# A nanobody against a Rhodococcus PaaI family thioesterase

The target was a PaaI family thioesterase from Rhodococcus opacus. The site was a face of β-strands and an adjoining loop, which the nanobody approached mainly through CDR2.

Target sequence: MPTADVVTPPLGMDQHDAYRPDWLREVIGIRNVRTETDKITLTIRPERGICNHLGIVHGGLHITLIDHVMCGVLSSTRPDRYELLDLSLVYHRPASLLTEPDLVLHAVIDRQGRRITTVTASIASRSGRILTTAHGTFVPDGNA

Starting nanobody: EVQLVESGGGLVQAGGSLRLSCVASGITSQLENVAWYRQPPGNERDWVATIIFELTYEADSVKGRFTVSRDNAKNTLYLQMNSLEPEDTATYYCWDEDDDIWGQGTLVTVSS

Here is the predicted structure of the unmutated complex.
């Protein structure tokens, strides 16, 4: 697994932005990936550093995880590149990595039109509890 | 009304096997997000195994020994328990996440 120490950013650029090979994948600890025609499921064990001092995953990290898995289903199953235009989330339960260290991320492409693609996603625990649900609207990037 | 009924519990010697069943009634769709939990005597209810997003997950304590499965035609959830140990003694419950409904439980006793 590559580390941030392997890559030095160019002068004047943040190490997080320029040369980290895939810091998010390193932080979220991907254990398993299953891809089908219109859906993807990731099993992850994230580093504790994404939690507050009580072991609860920050609300903003739910958004980051959702964006990751939505982009994952598109990049893994479609030839075009996509840009996220709109994202809506519902938090159902907190994610406590002290009690349940593994999370399951799931995304499904709901509809794919010429200009608009919609994706739904969920974060769940291995024990079956739905933690976060979300809906996203994407457009293809014409430069793909 | 959704109801869940577990069966298949009983007394078994250590090293033995049992298969638990959970039959759902009153559901208009197939069981999609479902789990097994267990409550050991004098202890709190613990998670055992789950089917969610068409994948299966097992608690570390039972991984490799217990297998969860589903028969959609019979609207039935199964738990195959192999290599049973005395610490597996508990009342086993099935749980449906969508409706937050529990069965009444089936007792499994593993003798040493």
């Amino acid at each position: 697994m590559p580390t941030a120490d392997v890559v030095t950013p160019p002068l004047g650029m943040d190490q997080h932005d320029a040369y980290r090979p895939d810091w998010l994948r390193e932080v979220i600890g991907i254990r398993n990936v299953r891809t089908e025609t219109d859906k993807i499921t990731l099993t992850i064990r994230p580093e504790r550093g994404i939690c507050n001092h009580l072991g609860i995953v920050h609300g903003g990290l739910h958004i980051t995880l959702i964006d990751h898995v939505m982009c994952g289903v598109l990049s893994s199953t479609r030839p075009d590149r996509y840009e996220l235009l709109d994202l809506s989330l519902v938090y159902h339960r907190p994610a406590s990595l002290l009690t349940e260290p593994d999370l399951v991320l799931h995304a499904v492409i709901d509809r794919q039109g010429r200009r608009i693609t919609t994706v739904t996603a969920s974060i769940a625990s291995r024990s079956g509890r739905i933690l976060t649900t979300a809906h996203g609207t994407f457009v293809p990037d014409g430069n793909a | 009304e959704v109801q869940l009924v577990e069966s298949g519990g009983g007394l078994v010697q250590a090293g033995g096997s049992l298969r638990l069943s959970c039959v759902a009634s009153g559901i208009t769709s197939q069981l999609e997000n479902v789990a097994w939990y267990r409550q050991p005597p004098g202890n709190e209810r613990d998670w055992v195994a789950t089917i969610i997003f068409e994948l299966t997950y097992e608690a570390d304590s039972v991984k490799g020994r217990f297998t969860v499965s589903r028969d959609n035609a019979k609207n039935t959830l199964y738990l195959q328990m192999n290599s049973l140990e005395p610490e597996d003694t508990a009342t086993y419950y099935c749980w449906d996440e969508d409706d937050d409904i529990w069965g009444q439980g089936t007792l499994v006793t593993v003798s040493s």

Nanobody positions follow the sequence shown, rather than an antibody numbering scheme. All structures and binding changes came from computer prediction, with nothing measured in the lab. In each round, a script made replacements in the incumbent, the best design so far.

## CDR2 and the strand edge

Round 1 tried E54L+E97N. Binder Glu54 had formed a salt bridge with target Lys39 while lying near the like-charged Glu36; in CDR3, Glu97 had paired with target Arg93 and touched Ile130. Predicted binding was weaker. Leu54 settled against target Arg34 to Glu36 and Lys39 to Thr41, with a backbone hydrogen bond to Thr41, but Asn97 only grazed the target. The lost salt bridges may have outweighed the new packing.

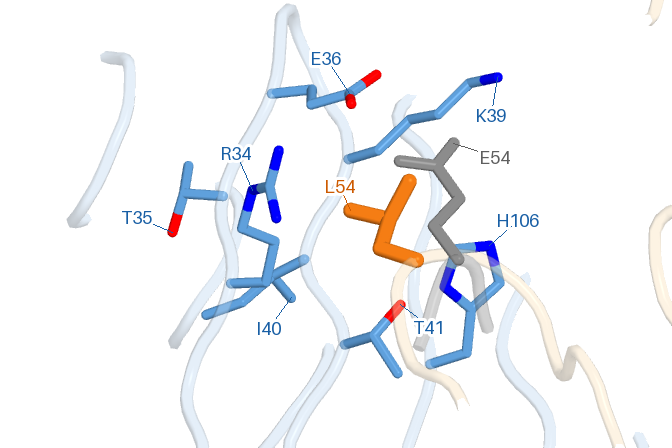
E54L near target Arg34, Glu36, Lys39 and Thr41, with the old binder overlaid on the new pose (old side chain gray, new orange, target blue). In every panel, a dashed line is a polar contact in that particular model; the discussion ignores those that don't recur across predictions.

Round 2, again from the start, combined F53Y+E54L+D98E. Binder Phe53 had touched target Val104, His106, Ser122, Ala124 and Ile130, Glu54 had its Lys39 salt bridge, and Asp98 had no steady partner. This set was predicted to strengthen binding and became the incumbent. Tyr53 lay against target Thr41 and His106, Leu54 sat as in round 1, and Glu98 stayed free. Removing the repulsion with Glu36 while covering the strand edge plausibly helped, but round 1 had done that too, so the gain belonged to the combination.

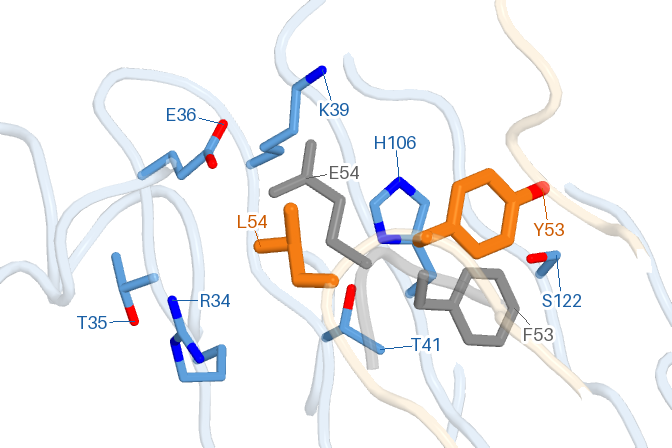
E54L and F53Y near target Glu36, Thr41 and His106, with the old binder overlaid on the new pose.

Round 3 made I52T+L54G+Y57H. Binder Ile52 had contacted target Val104, Arg126 and Gly128, and Leu54 the strand edge; Tyr57 had hydrogen-bonded to Thr43 and touched Val104 and Arg126. Predicted binding was far weaker. Thr52 kept only Val104, Gly54 merely brushed Arg34, and His57 held its hydrogen bond but lost Val104. Shrinking all three side chains probably removed too much nonpolar packing.

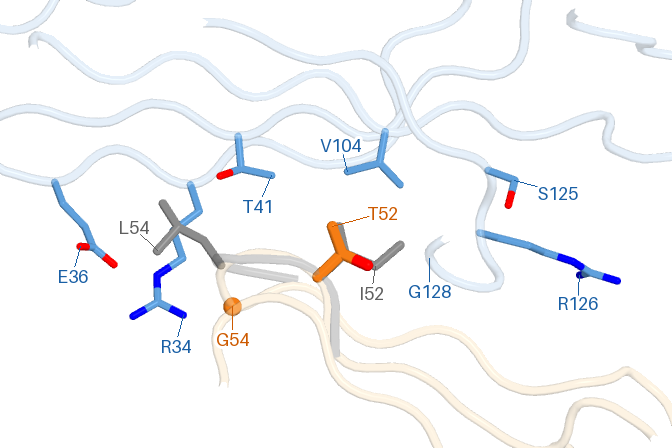
L54G and I52T near target Arg34, Thr41, Val104 and Gly128.

In round 4, Y53M+L55F altered binder Tyr53, beside target Thr41 and His106, and Leu55, which rested on Asn32, Arg34, Thr41 and Leu42. The pair was predicted to weaken binding greatly, and no reliable pose emerged. Losing one ring or crowding in another could each have been responsible.

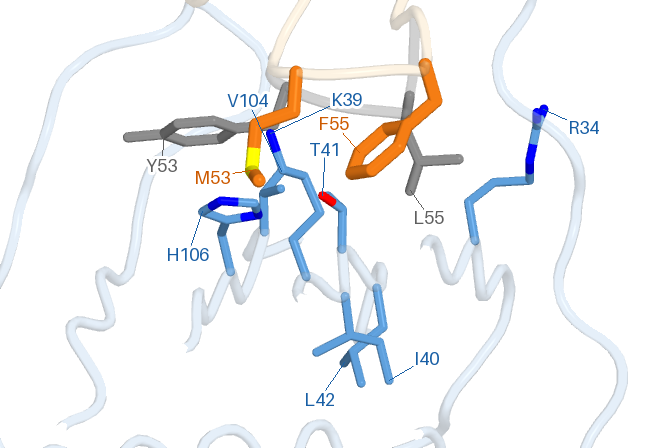
L55F and Y53M, overlaid on the earlier pose, near target Arg34, Thr41 and His106.

Round 5 tested A35Y+Y53A+Y57F. Ala35 in CDR1 had skimmed target Ser127, Tyr53 had leaned on Thr41 and His106, and Tyr57 had bonded to Thr43. Predicted binding was much weaker, with the placement uncertain. Alanine removed a ring and phenylalanine a hydroxyl, while Tyr35 may have lacked room.

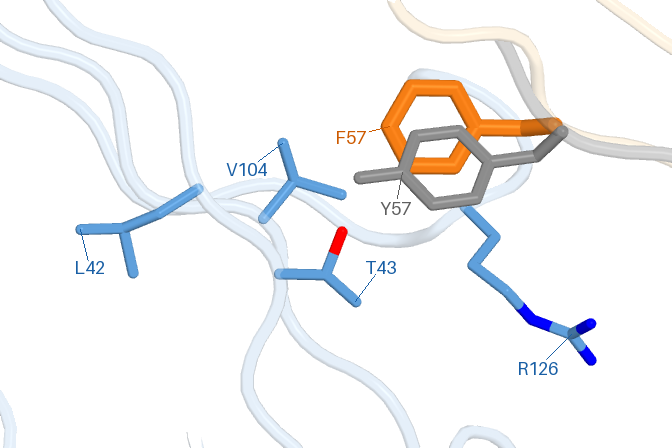
Y57F, overlaid on the earlier pose, near target Thr43, Val104 and Arg126.

Y53E+L54V, in round 6, changed the binder neighbours that flanked target Thr41. They were predicted to weaken binding sharply, leaving no trustworthy geometry. Glutamate may have put a charge on a surface better suited to a ring, and valine had less reach than leucine.

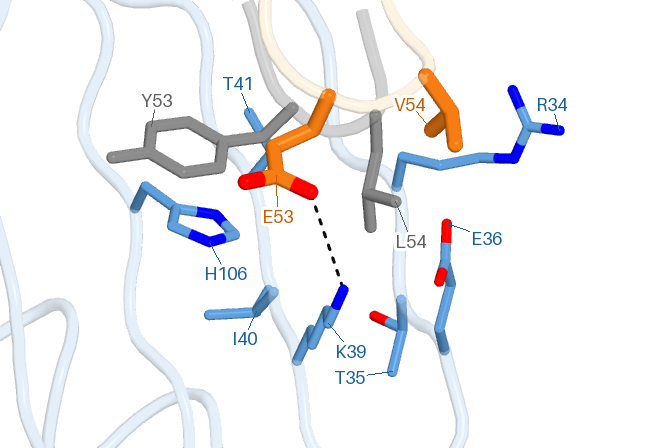
L54V and Y53E near target Glu36, Thr41 and His106.

Round 7 introduced L54N+Y57N+W95E at the binder's contacts with the strand edge, Thr43 and Gly128, respectively. Predicted binding was far weaker and the pose unresolved. Turning three large, mostly nonpolar side chains into polar ones likely left less oily surface to bury.

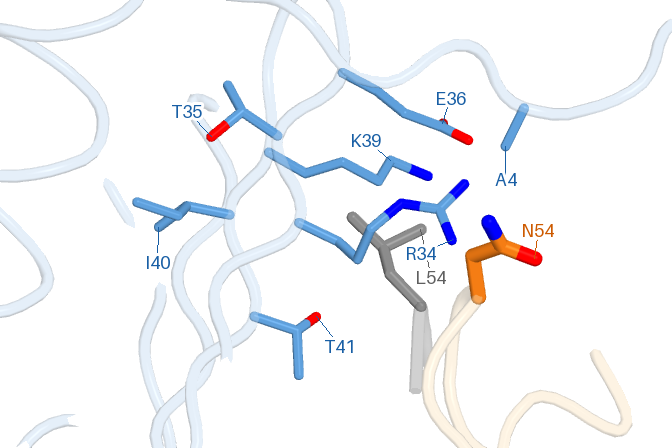
L54N, overlaid on the earlier pose, near target Arg34, Glu36 and Thr41.

Round 8 brought I52Y+L54T+L55N. Binder Ile52 had sat between target Val104 and Gly128, and both leucines had touched Arg34 and Thr41. A large weakening of binding was predicted, without a dependable structure. Tyrosine may have been too bulky, and the other replacements too short or polar.

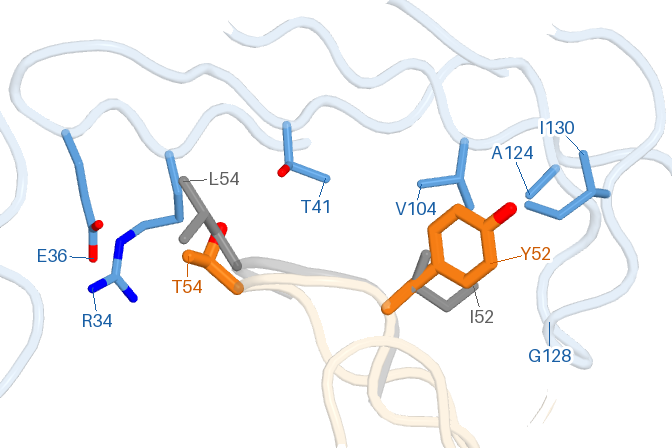
I52Y and L54T, overlaid on the earlier pose, near target Thr41, Val104 and Gly128.

## CDR2 and the loop around Arg126

Round 9 made E58Y alone, where binder Glu58 had only grazed target Arg126. Predicted binding was much weaker, and the nanobody could not be placed with confidence. So faint a contact did not explain this, though an acid might have favored the arginine-rich loop from a distance.

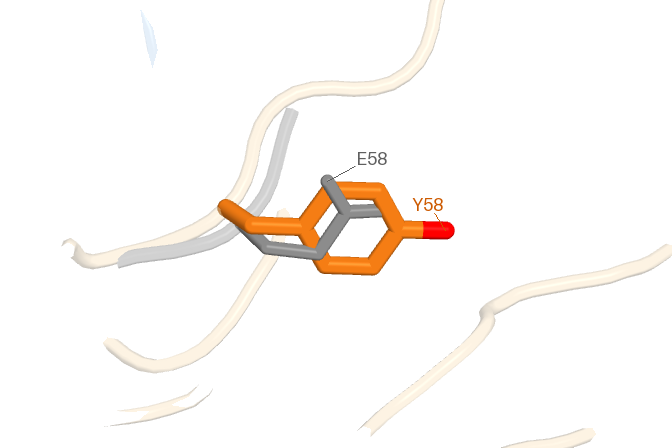
E58Y overlaid on the earlier pose, with no target residue close enough to draw.

Round 10 paired L55M+E58D, at the binder leucine against target Arg34 and Leu42 and the glutamate near Arg126. Predicted binding was essentially unchanged, and the incumbent stayed. Met55 kept leucine's partners and added target Val33, while Asp58 still brushed Arg126. Preserving a flexible nonpolar chain and a negative charge apparently sufficed.

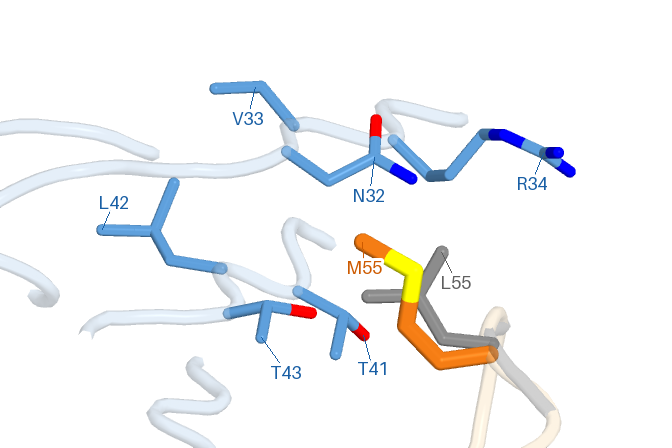
L55M near target Asn32, Val33, Arg34 and Leu42.

Round 11 tried I52L, at the binder residue touching target Val104, Arg126 and Gly128. Predicted binding was stronger, and the replacement was carried forward. Leu52 traded Arg126 for Ala124, and Asn33 in CDR1 gained a hydrogen bond to the backbone of target Gly128. Leucine branches farther from the backbone than isoleucine, which may have let the target loop seat more closely.

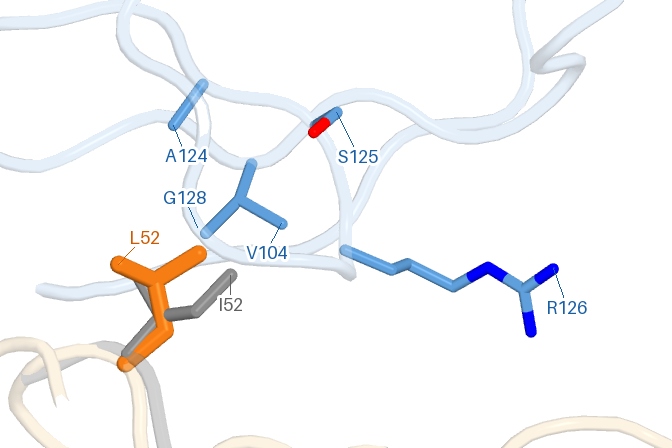
I52L near target Val104, Ala124, Arg126 and Gly128.

Round 12 combined Y53L+L55S+E97M. These binder residues had contacted target His106, Leu42 and Ile130, respectively, among other partners. The trio was predicted to weaken binding severely and gave no credible pose. Loss of the ring and of Leu55's packing was a plausible cause, though unseparated from the CDR3 change.

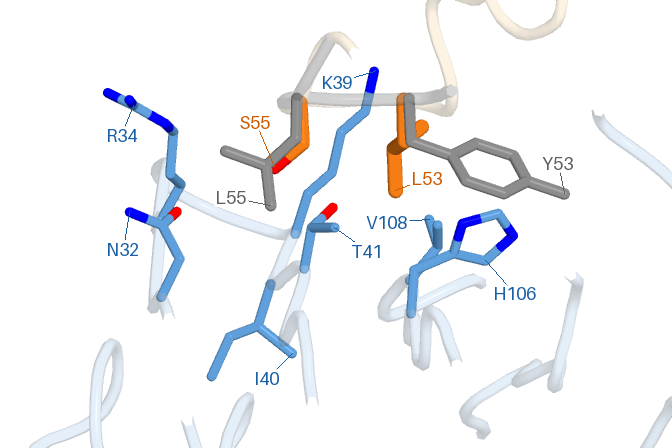
Y53L and L55S near target Asn32, Arg34, Thr41 and His106.

In round 13, L54E+Y57N replaced binder Leu54 on the strand edge and Tyr57 over target Thr43. Predicted binding was far weaker. Glu54 touched only target Arg34, without recovering the original Lys39 salt bridge. Asn57 left Thr43 and bonded to the backbone of Arg126, while binder Asn33 lost Gly128. The uncovered strand edge was a likely cost.

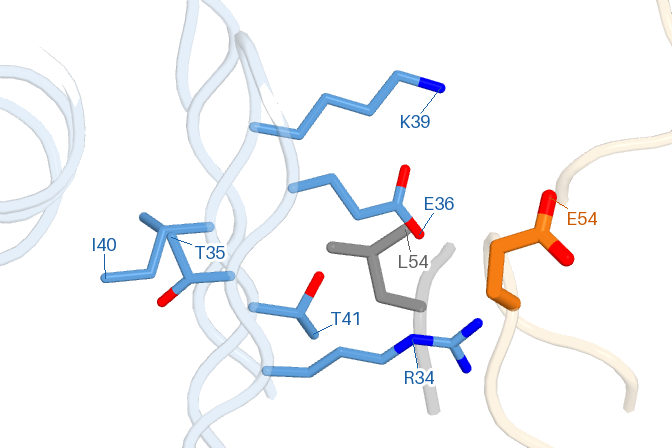
L54E near target Arg34, Glu36, Lys39 and Thr41.

Round 14 tested N33Q+L54I+Y57A, altering the binder's hold on target Gly128, the strand edge and Thr43. Binding was predicted to be much weaker, and the arrangement remained uncertain. Glutamine may have overshot the Gly128 hydrogen bond, isoleucine changed the branching, and alanine offered no side-chain hydrogen bond.

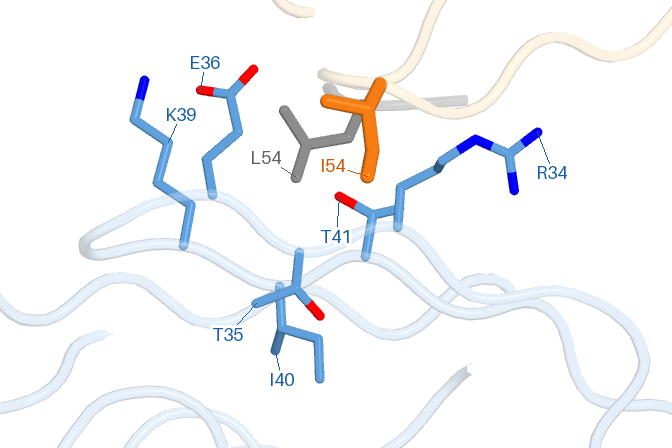
L54I, overlaid on the earlier pose, near target Arg34, Lys39 and Thr41.

Round 15 made Y57T+E97N. Binder Tyr57 had spanned target Thr43, Val104 and Arg126, and Glu97 had touched Ile130. The pair was predicted to strengthen binding and became the incumbent. Thr57 and the backbone of binder Glu58 both hydrogen-bonded to target Arg126, whose bond with binder Thr50 disappeared; Asn97 made only glancing contact. A closer grip on the loop may have helped, although neither replacement was tested alone. Round 13 had formed similar bonds without Leu54, suggesting that they were insufficient by themselves.

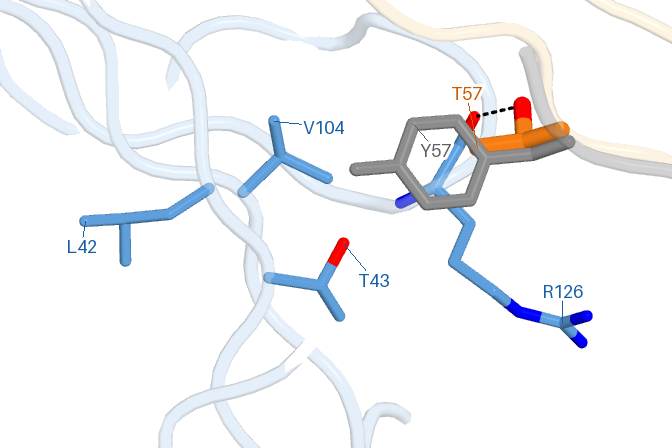
Y57T near target Thr43, Val104 and Arg126.

## The patch around Thr41

Round 16 tried L54A alone, at the binder leucine lying across target Arg34 to Glu36 and Lys39 to Thr41. Predicted binding was weaker. Ala54 reached only Arg34, the backbone bond to Thr41 vanished, and binder Leu55 lost target Asn32. Leucine's side chain thus seemed both to supply packing and to position the surrounding backbone.

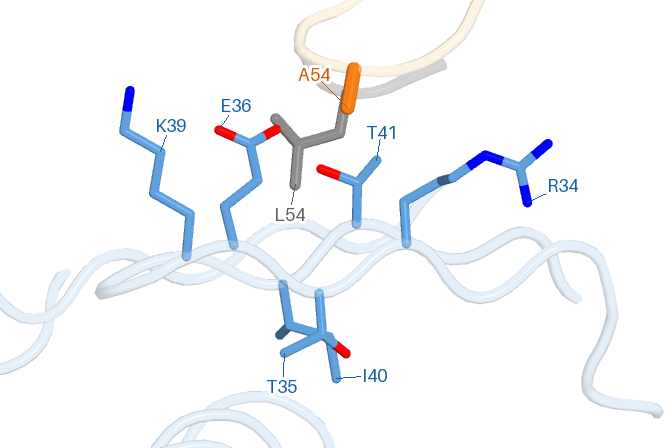
L54A near target Arg34, Glu36, Lys39 and Thr41.

Round 17 introduced T50I+L54I+E58I. Binder Thr50 had hydrogen-bonded to the backbone of target Ser127, Leu54 had covered the strand edge, and Glu58's backbone had bonded to Arg126. Predicted binding was far weaker, with no settled pose. Losing a hydroxyl and an acid beside the target loop could have mattered, as could the altered shape at position 54.

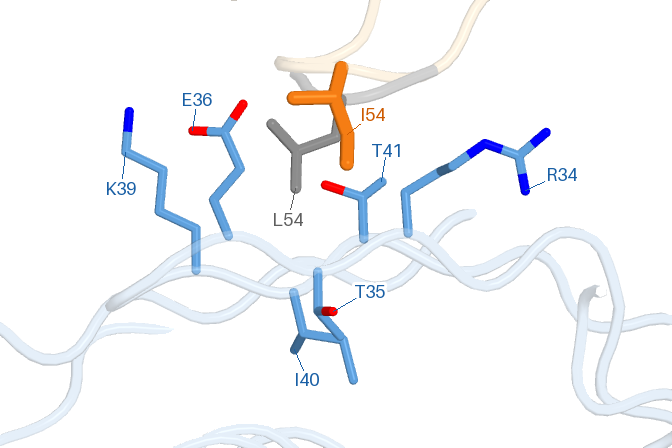
L54I, overlaid on the earlier pose, near target Thr35, Ile40 and Thr41.

Round 18 combined L54F+L55S+E58N, changing both binder leucines beside target Thr41 and the glutamate at Arg126. These were predicted to weaken binding greatly, and no convincing complex formed. Phenylalanine may have fitted poorly, while serine gave up nonpolar surface and asparagine removed a charge.

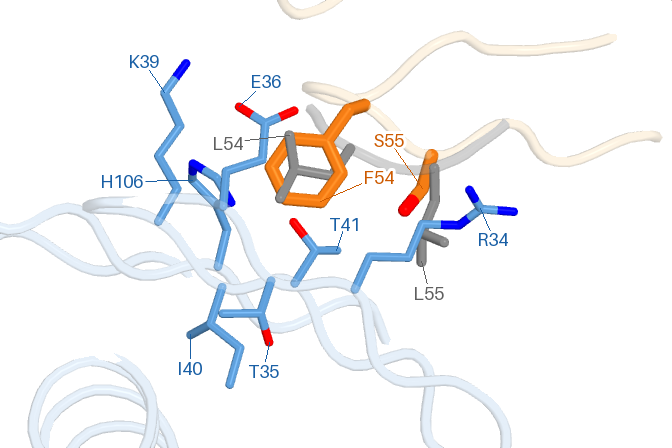
L54F and L55S near target Arg34, Lys39, Thr41 and His106.

## The whole interface

The best design was that of round 15, carrying I52L+F53Y+E54L+Y57T+E97N+D98E. Its predicted binding was far stronger than the start's, and its modelled interface was confident.

Final nanobody: EVQLVESGGGLVQAGGSLRLSCVASGITSQLENVAWYRQPPGNERDWVATILYLLTTEADSVKGRFTVSRDNAKNTLYLQMNSLEPEDTATYYCWDNEDDIWGQGTLVTVSS

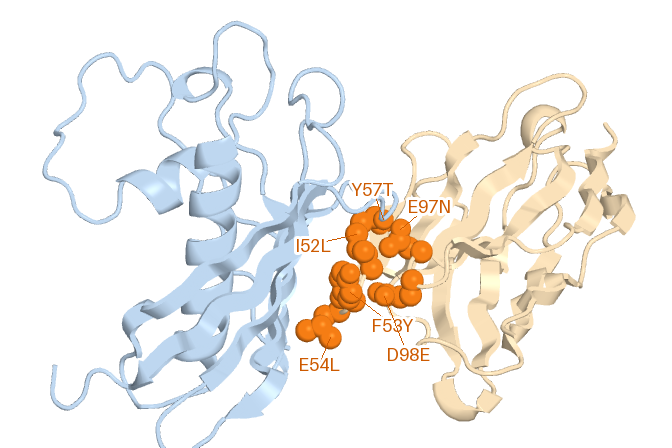
The final complex, with target pale blue, binder pale orange and side chains differing from the start as orange spheres.

The predictions favored a largely nonpolar CDR2 tip against the target's strands. Single replacements supported leucine at binder position 52, against target Val104 and Gly128, and at 54, along the strand edge. Evidence from combined replacements favored tyrosine at 53, beside target Thr41 and His106, and leucine or methionine at 55.

At the target loop, the predictions favored polar partners: binder Asn33, Thr50 and Thr57 bonded to the backbone of Gly128, Ser127 and Arg126, with Trp47 and Trp95 packed alongside. An acid suited binder position 58, while Asp60 and Glu32 formed salt bridges with target Arg126 and Lys39. The changes to avoid were alanine at 54 and tyrosine at 58 and, less certainly because they came in combinations, other departures from leucine at 54, loss of the ring at 53, and small polar residues at 55.